The target was the bacterial large ribosomal subunit protein uL22: MHAEARLRFYKGSAQKVRLVADTVRGHGIPRALSVLKLTHRRCAHDLEKLVRSAVANLEQKSPGIDAGKLVLKSIWVDQGPSLKRFRAASMGRVFPRLHKYCHVTVQVAEREE

Starting antibody Fv, numbered sequentially along each chain: VH: QVQLVESGGGVVQPGRSLRLSCAASGFFFGFYYMHWVRQTTGKGLEWVAIISYDGSNKYYADSVKGRLTISRDNSKNTLYLQMNSLRVEDTALYYCARTLFGNPRYGRALYIWGQGTMVTVSS VL: DIQMTQSPSTLSASVGDRVTITCRASQSISDDLAWYQQKPGKAPNLLIYKASSLFSGVPSRFSGSGSGTEFTLTISSLQPDDFATYYCQQDYDGFTFGQGTRVEIK

Computed backbone of the complex, before any changes:
Amino acid sequence: MHAEARLRFYKGSAQKVRLVADTVRGHGIPRALSVLKLTHRRCAHDLEKLVRSAVANLEQKSPGIDAGKLVLKSIWVDQGPSLKRFRAASMGRVFPRLHKYCHVTVQVAEREE
Amino acid sequence: QVQLVESGGGVVQPGRSLRLSCAASGFFFGFYYMHWVRQTTGKGLEWVAIISYDGSNKYYADSVKGRLTISRDNSKNTLYLQMNSLRVEDTALYYCARTLFGNPRYGRALYIWGQGTMVTVSS
Amino acid sequence: DIQMTQSPSTLSASVGDRVTITCRASQSISDDLAWYQQKPGKAPNLLIYKASSLFSGVPSRFSGSGSGTEFTLTISSLQPDDFATYYCQQDYDGFTFGQGTRVEIK
């Protein structure tokens, strides 16, 4: 039994998000969520929400399943579009900025014996 | 084995305080919203309070707002109910309960219940 | 608060009877309704969630129906184990239980 959740058009670079994703791939769900909660990066909070969403999707398929016995089977980050945006500037100057987006997919499954 | 065990009930005079505890085991406590529900022979089941999985959001029945406070300590797998300014009408058997789903968007039906702890408020 | 009204308050029935319990909400709650069974000295047990979804391990003689403001719990053929008190509960806005329906042996 497995389920997934996907976060599309996340505002953040795929490379930076992969660094956090790599710290939790393959772990049990309680440990993965604990690691994400303690990680001092903005994307860690968003990945925590995504993992919880994937678990919830599995719970809907199999009501009463124990989230504590699930594993984060897969997490991967696809590169999305990059958009040029201009930041409002102090003193009349405009500074171009590149806004990067990515897509994150999480799959959770029951622990295999 | 999945289990919730309440404690801390007793007999107290009106205006006094009690703190109820609910010890959880056998499931990932920090994943679920938790509830307090109380029961009397006259009113049946009455919802008291809910707390989010991380303790960041708390909601109360109007009858207990300002007097009862729900909290949790996920490191100890324990849910609490601080009961202040107790009234005779707070006399009830108090249950803690866990939701069926971790995400409240799929419904908040109550799956796992403890045995209850009795609170009696009388002069 | 959303008011939940159960009827009847008490119901006398015999083994084998078809039993129907009604729960009415003071406003639409979509399908955000659960049914519980409670026996004396025990905590409530979940029977049905989302108005009509039978929880795992609950006998198939139990069924739920309805949406919006009117809901029913039906026991198709009452068994000795089914003499208990039944509660509905909404979770659409806040949390409210019905008053309960006691099913007694006739």

All structures and binding outcomes here were predicted computationally, not measured.

## Trial 1: VH 26, 101, 111 and VL 55

VH G26L/F101I/Y111F with VL F55M was predicted to bind more tightly and became the working design. VH F111 packed against target G64, which the tyrosine had only grazed. VH I101 kept target E59 but gave up P63, VL M55 lost a faint contact with that proline, and VH L26 remained marginal. Elsewhere, VH F28 gained a backbone hydrogen bond to target D66, while VH Y32 lost its bond to target E59. No single mutation could be credited.

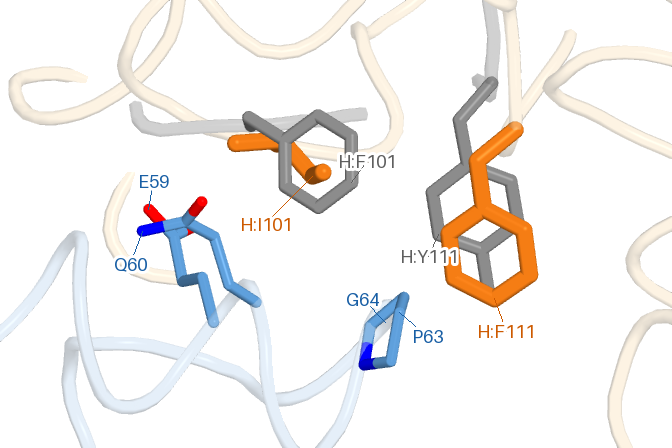
VH F101I/Y111F near target E59, Q60, P63 and G64, with old side chains gray, new ones orange and target residues blue. Dashes in these pictures mark polar contacts in a single prediction; only those that persist from model to model count as bonds in the text.

## Trial 2: VH 27, 28, 53 and VL 49

Predicted affinity fell sharply with VH F27H/F28D/Y53Q and VL Y49S, and the variant could not be placed reliably on the target. VH F28 had rested against target P30, L33, A67 and G68, a nonpolar patch probably ill suited to aspartate, though three other rings were removed with it.

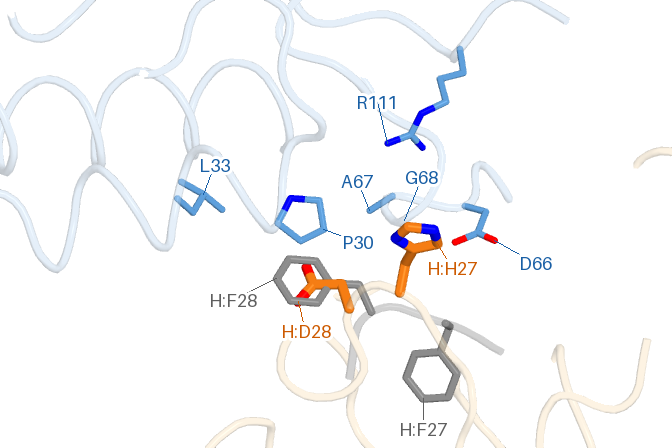
VH F27H/F28D near target P30, L33 and D66 to G68.

## Trial 3: VH 30

VH G30S left predicted affinity essentially unchanged and was not kept. Neither residue made a lasting contact with the target, so the added hydroxyl apparently had nothing to engage.

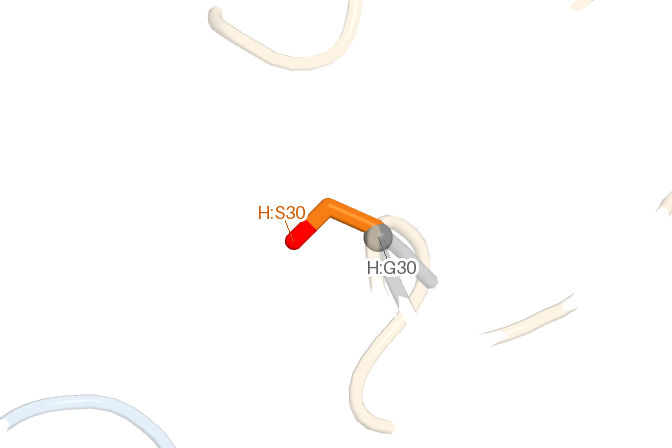
VH G30S, with no target residue close enough to draw.

## Trial 4: VH 27, 32, 101, 106

VH F27M/Y32H/I101K/Y106L was expected to be a much weaker binder than the working design. No dependable binding mode emerged. VH Y32 had hydrogen-bonded to the backbone of target I65 and A67, and VH Y106 had lain against target A56 and Q60. Their shorter replacements may have fallen out of reach.

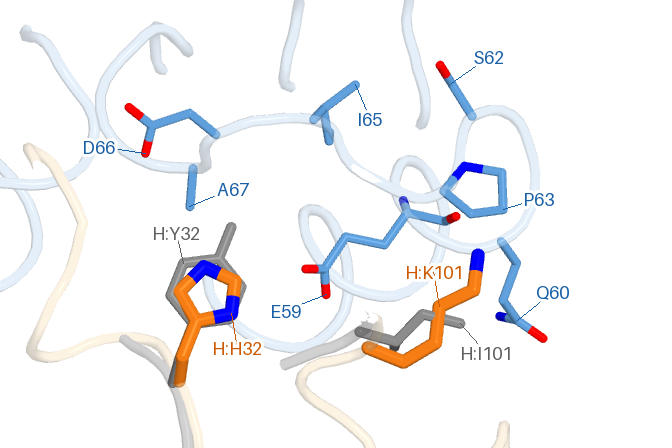
VH Y32H/I101K overlaid on the working design's pose, near target E59, I65 and A67.

## Trial 5: VH 31, 53, 101, 102

VH F31L/Y53V/I101H/G102L was predicted to bind far more weakly, and its placement was uncertain. It removed the VH F31 ring from target L33, V55 and A67, and added bulk at VH G102, whose backbone had bonded to target E59. Any of the four mutations could have contributed.

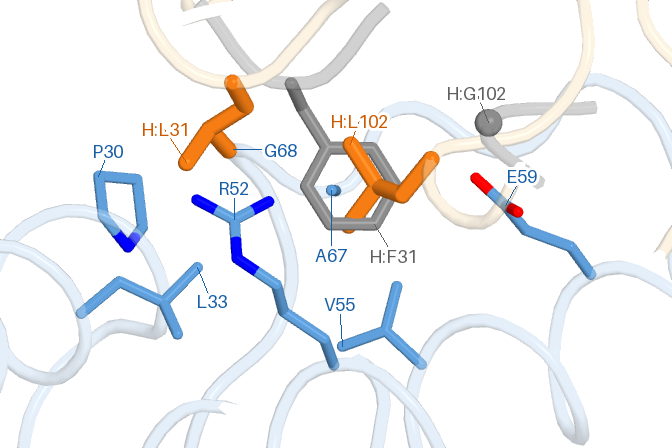
VH F31L/G102L near target L33, V55, E59 and A67.

## Trial 6: VH 53, 100, 111 and VL 49

With VH Y53R/L100I/F111W and VL Y49I, predicted affinity dropped steeply, leaving no trustworthy pose. Three mutations reshaped the side chains around target P63 and G64, while the fourth put a positive charge where tyrosine had met target R52. Poor fit and repulsion were both plausible causes.

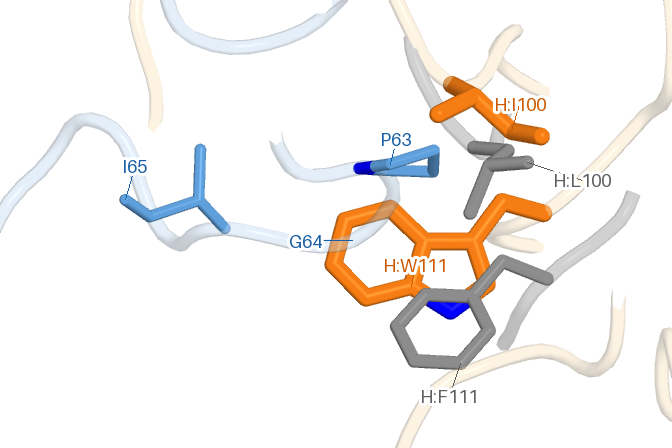
VH L100I/F111W near target P63, G64 and I65.

## Trial 7: VH 28

VH F28L alone was expected to make a far weaker binder. The phenylalanine had covered target P30, L33, A67 and G68, whereas the leucine variant found no convincing position. Being hydrophobic was apparently not enough, and this patch may need a broad, flat ring.

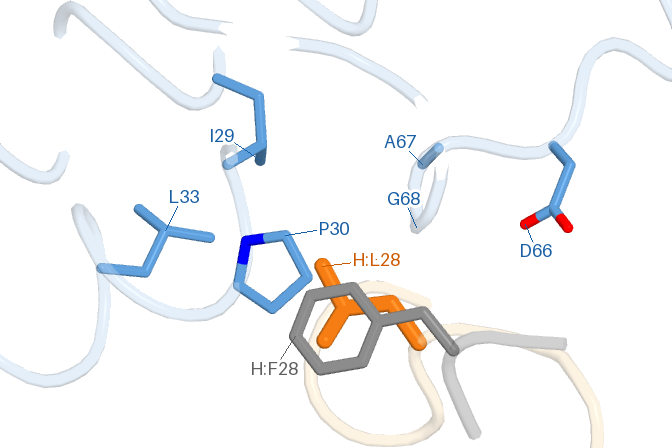
VH F28L near target P30, L33, A67 and G68.

## Trial 8: VH 111

Predicted affinity fell a long way with VH F111M, and the complex became uncertain. The ring had lain on target G64. Because glycine leaves its backbone exposed, a rigid aromatic face may cover it better than flexible methionine.

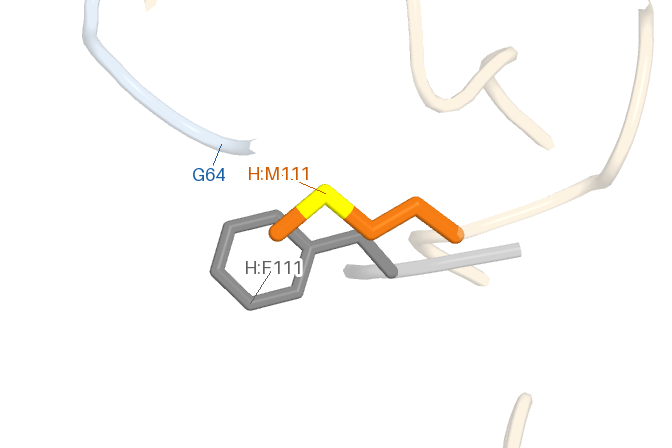
VH F111M beside target G64.

## Trial 9: VH 53

VH Y53D was predicted to bind more weakly. Tyrosine had packed against target R52, and although aspartate could in principle form a salt bridge there, no reliable pose supported one. The arginine seemed more useful as a packing surface than as a charge partner.

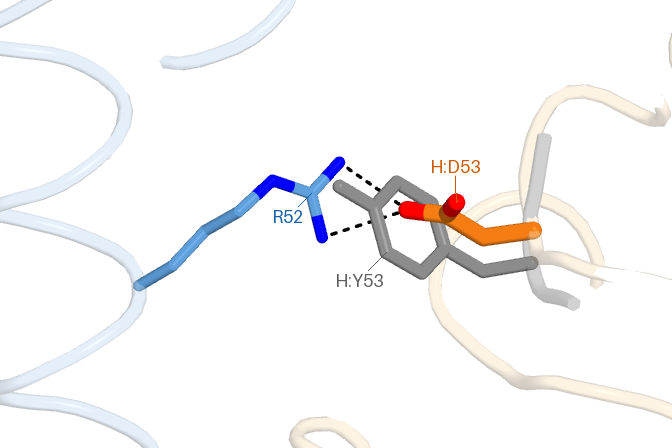
VH Y53D beside target R52.

## Trial 10: VH 100

VH L100E brought a large fall in predicted affinity. Leucine had sat against target P63, and the variant had no well-defined pose. Burying a carboxylate against the nonpolar proline ring was probably costly.

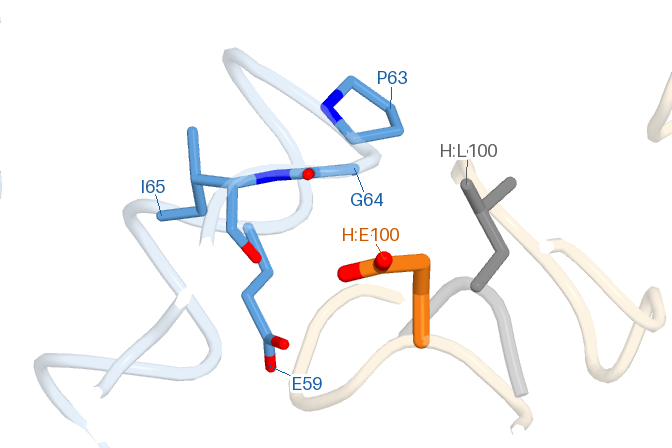
VH L100E overlaid on the working design's pose, near target E59 and P63 to I65.

## Trial 11: VH 27, 32, 53, 101

VH F27L/Y32W/Y53P/I101V was expected to be a much weaker binder, and its contacts could not be assigned. Tryptophan lacked the VH Y32 hydroxyl that presumably bonded to the target backbone, and proline may have distorted CDR-H2 as well as removing the ring from target R52. These effects were not separated.

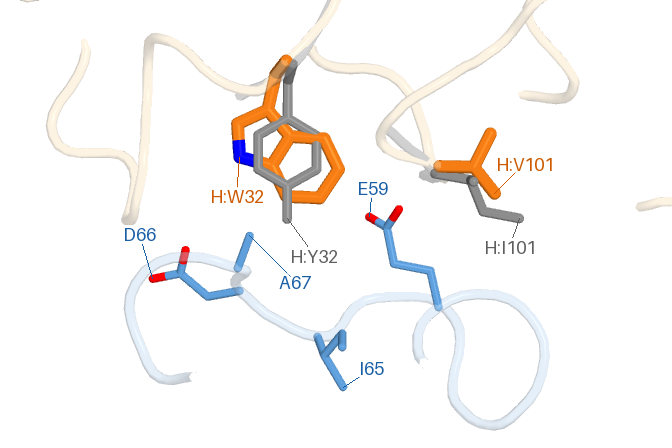
VH Y32W/I101V overlaid on the working design's pose, near target E59 and I65 to A67.

## Trial 12: VH 102

Predicted affinity fell with VH G102Y. The glycine's backbone hydrogen bond to target E59 disappeared, and tyrosine made no stable contact in return. Glycine may permit a loop shape that presents the backbone to the carboxylate.

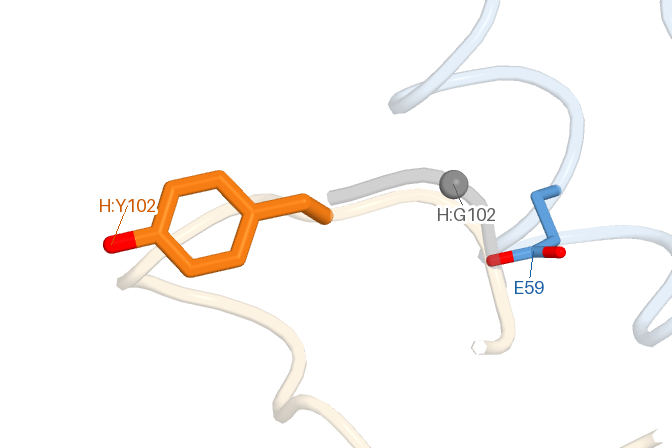
VH G102Y near target E59.

## Trial 13: VH 27, 28, 32, 100

VH F27K/F28Y/Y32H/L100Q was predicted to bind much more weakly, with no settled orientation on the target. It added polar groups where VH F28 had met the target's P30 patch and VH L100 had met target P63. That mismatch was a possible cause, as was losing the bonds from VH Y32.

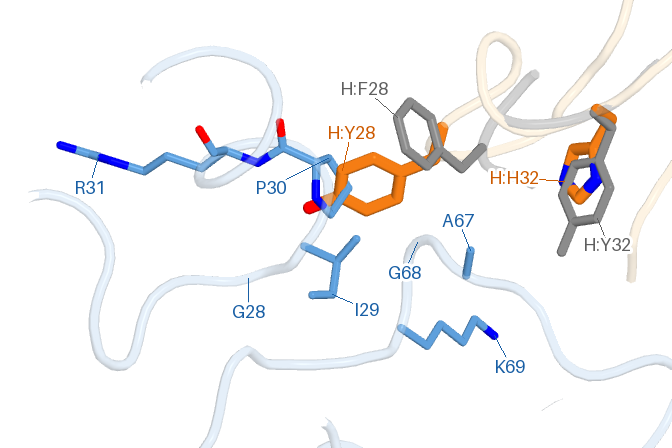
VH F28Y/Y32H overlaid on the working design's pose, near target P30, A67 and G68.

## Trial 14: VL 49

Predicted affinity rose with VL Y49F, which joined the trial 1 mutations in the working design. Both rings packed against target P63. Elsewhere, VL M55 now met that proline too, and VH Y32 regained its hydrogen bond to target E59 and packed against A67. Removing the hydroxyl may have let the interface settle more closely.

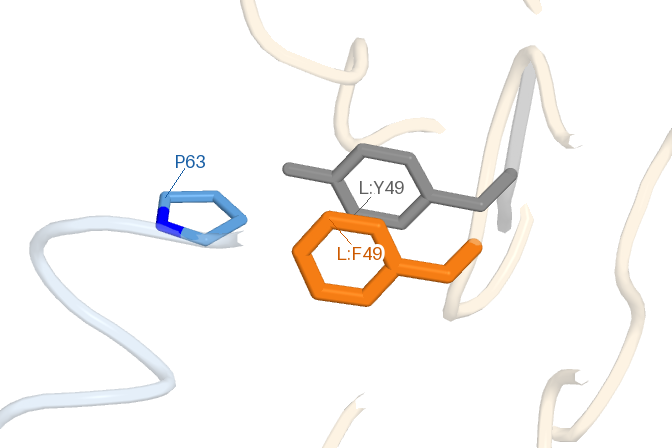
VL Y49F beside target P63.

## Trial 15: VH 103

VH N103Q was expected to be a stronger binder and was carried forward. Asparagine had only brushed target A56 and E59, whereas glutamine packed along R52 and A56 in the target helix, probably thanks to its extra methylene. VL S56 gained a hydrogen bond to the backbone of target P63, while VH F31 lost contact with target R52.

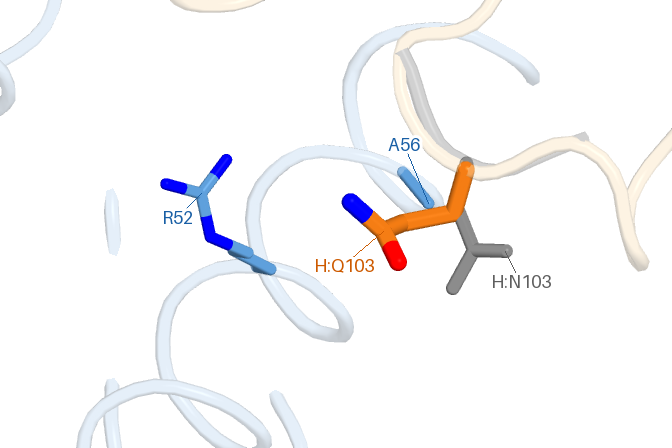
VH N103Q beside target R52 and A56.

## Trial 16: VL 49

VL F49V was predicted to bind far more weakly than the updated working design. Valine, apparently too short, lost the ring's contact with target P63. VL S56 also lost its bond to that residue, and VH F28 its bond to target D66 and packing on A67, suggesting a wider loosening.

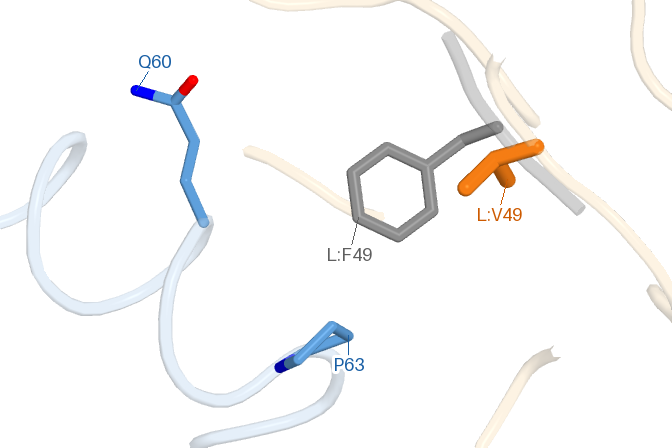
VL F49V near target Q60 and P63.

## Trial 17: VL 54

VL L54I was predicted to bind about as tightly as the working design and was not adopted. A glancing contact with target P63 disappeared, as did the VL S56 bond to its backbone, suggesting that neither contributed much.

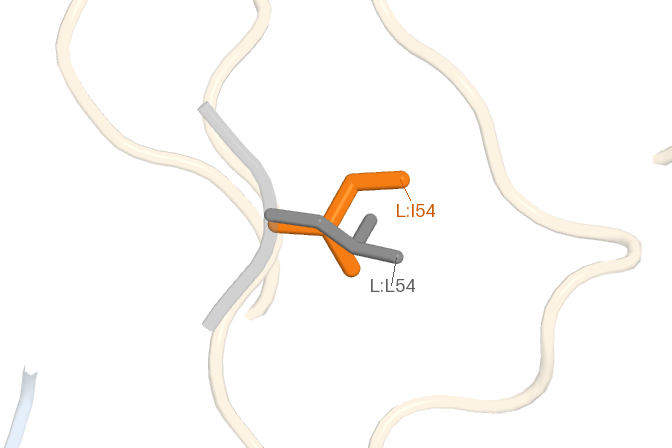
VL L54I, with no target residue close enough to draw.

## Final design

The best design came from trial 15 and carried VH G26L/F101I/N103Q/Y111F and VL Y49F/F55M. It was predicted to bind far more tightly than the starting Fv, with a confidently modelled interface.

Final sequence: VH: QVQLVESGGGVVQPGRSLRLSCAASLFFFGFYYMHWVRQTTGKGLEWVAIISYDGSNKYYADSVKGRLTISRDNSKNTLYLQMNSLRVEDTALYYCARTLIGQPRYGRALFIWGQGTMVTVSS VL: DIQMTQSPSTLSASVGDRVTITCRASQSISDDLAWYQQKPGKAPNLLIFKASSLMSGVPSRFSGSGSGTEFTLTISSLQPDDFATYYCQQDYDGFTFGQGTRVEIK

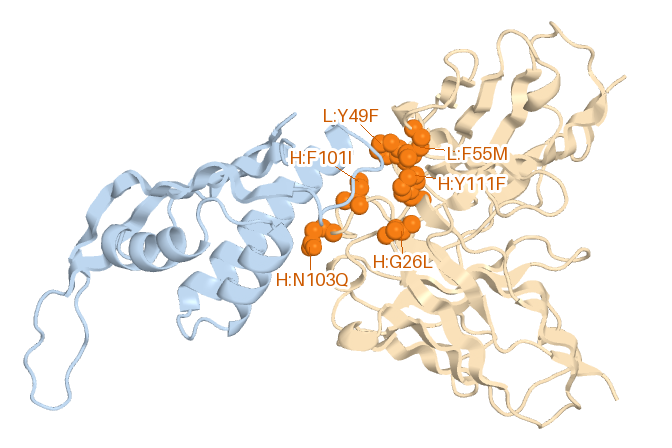
The final complex, with the target pale blue, the binder pale orange and side chains that differ from the start as orange spheres.

## What the target wants from a binder

The predictions favored nonpolar cover for target P63 and G64, supplied by phenylalanines at VL 49 and VH 111 and leucine at VH 100. They also favored phenylalanine at VH 28 against target P30, A67 and G68. Nearby, VH F31 covered target L33 and V55, and VH Y32 hydrogen-bonded to target E59 and the backbone of I65 and A67, though neither VH residue was mutated alone.

Along the target helix, the preferred residues were tyrosine at VH 53 against target R52, glycine at VH 102 for its backbone bond to target E59, and glutamine at VH 103 to reach target R52 and A56.

The predictions argued against aliphatic replacements for the rings at VH 28, VH 111 and VL 49, acidic residues at VH 53 or 100, and bulk at VH 102. Conservative mutations at the periphery, at VH 30 and VL 54, made little difference.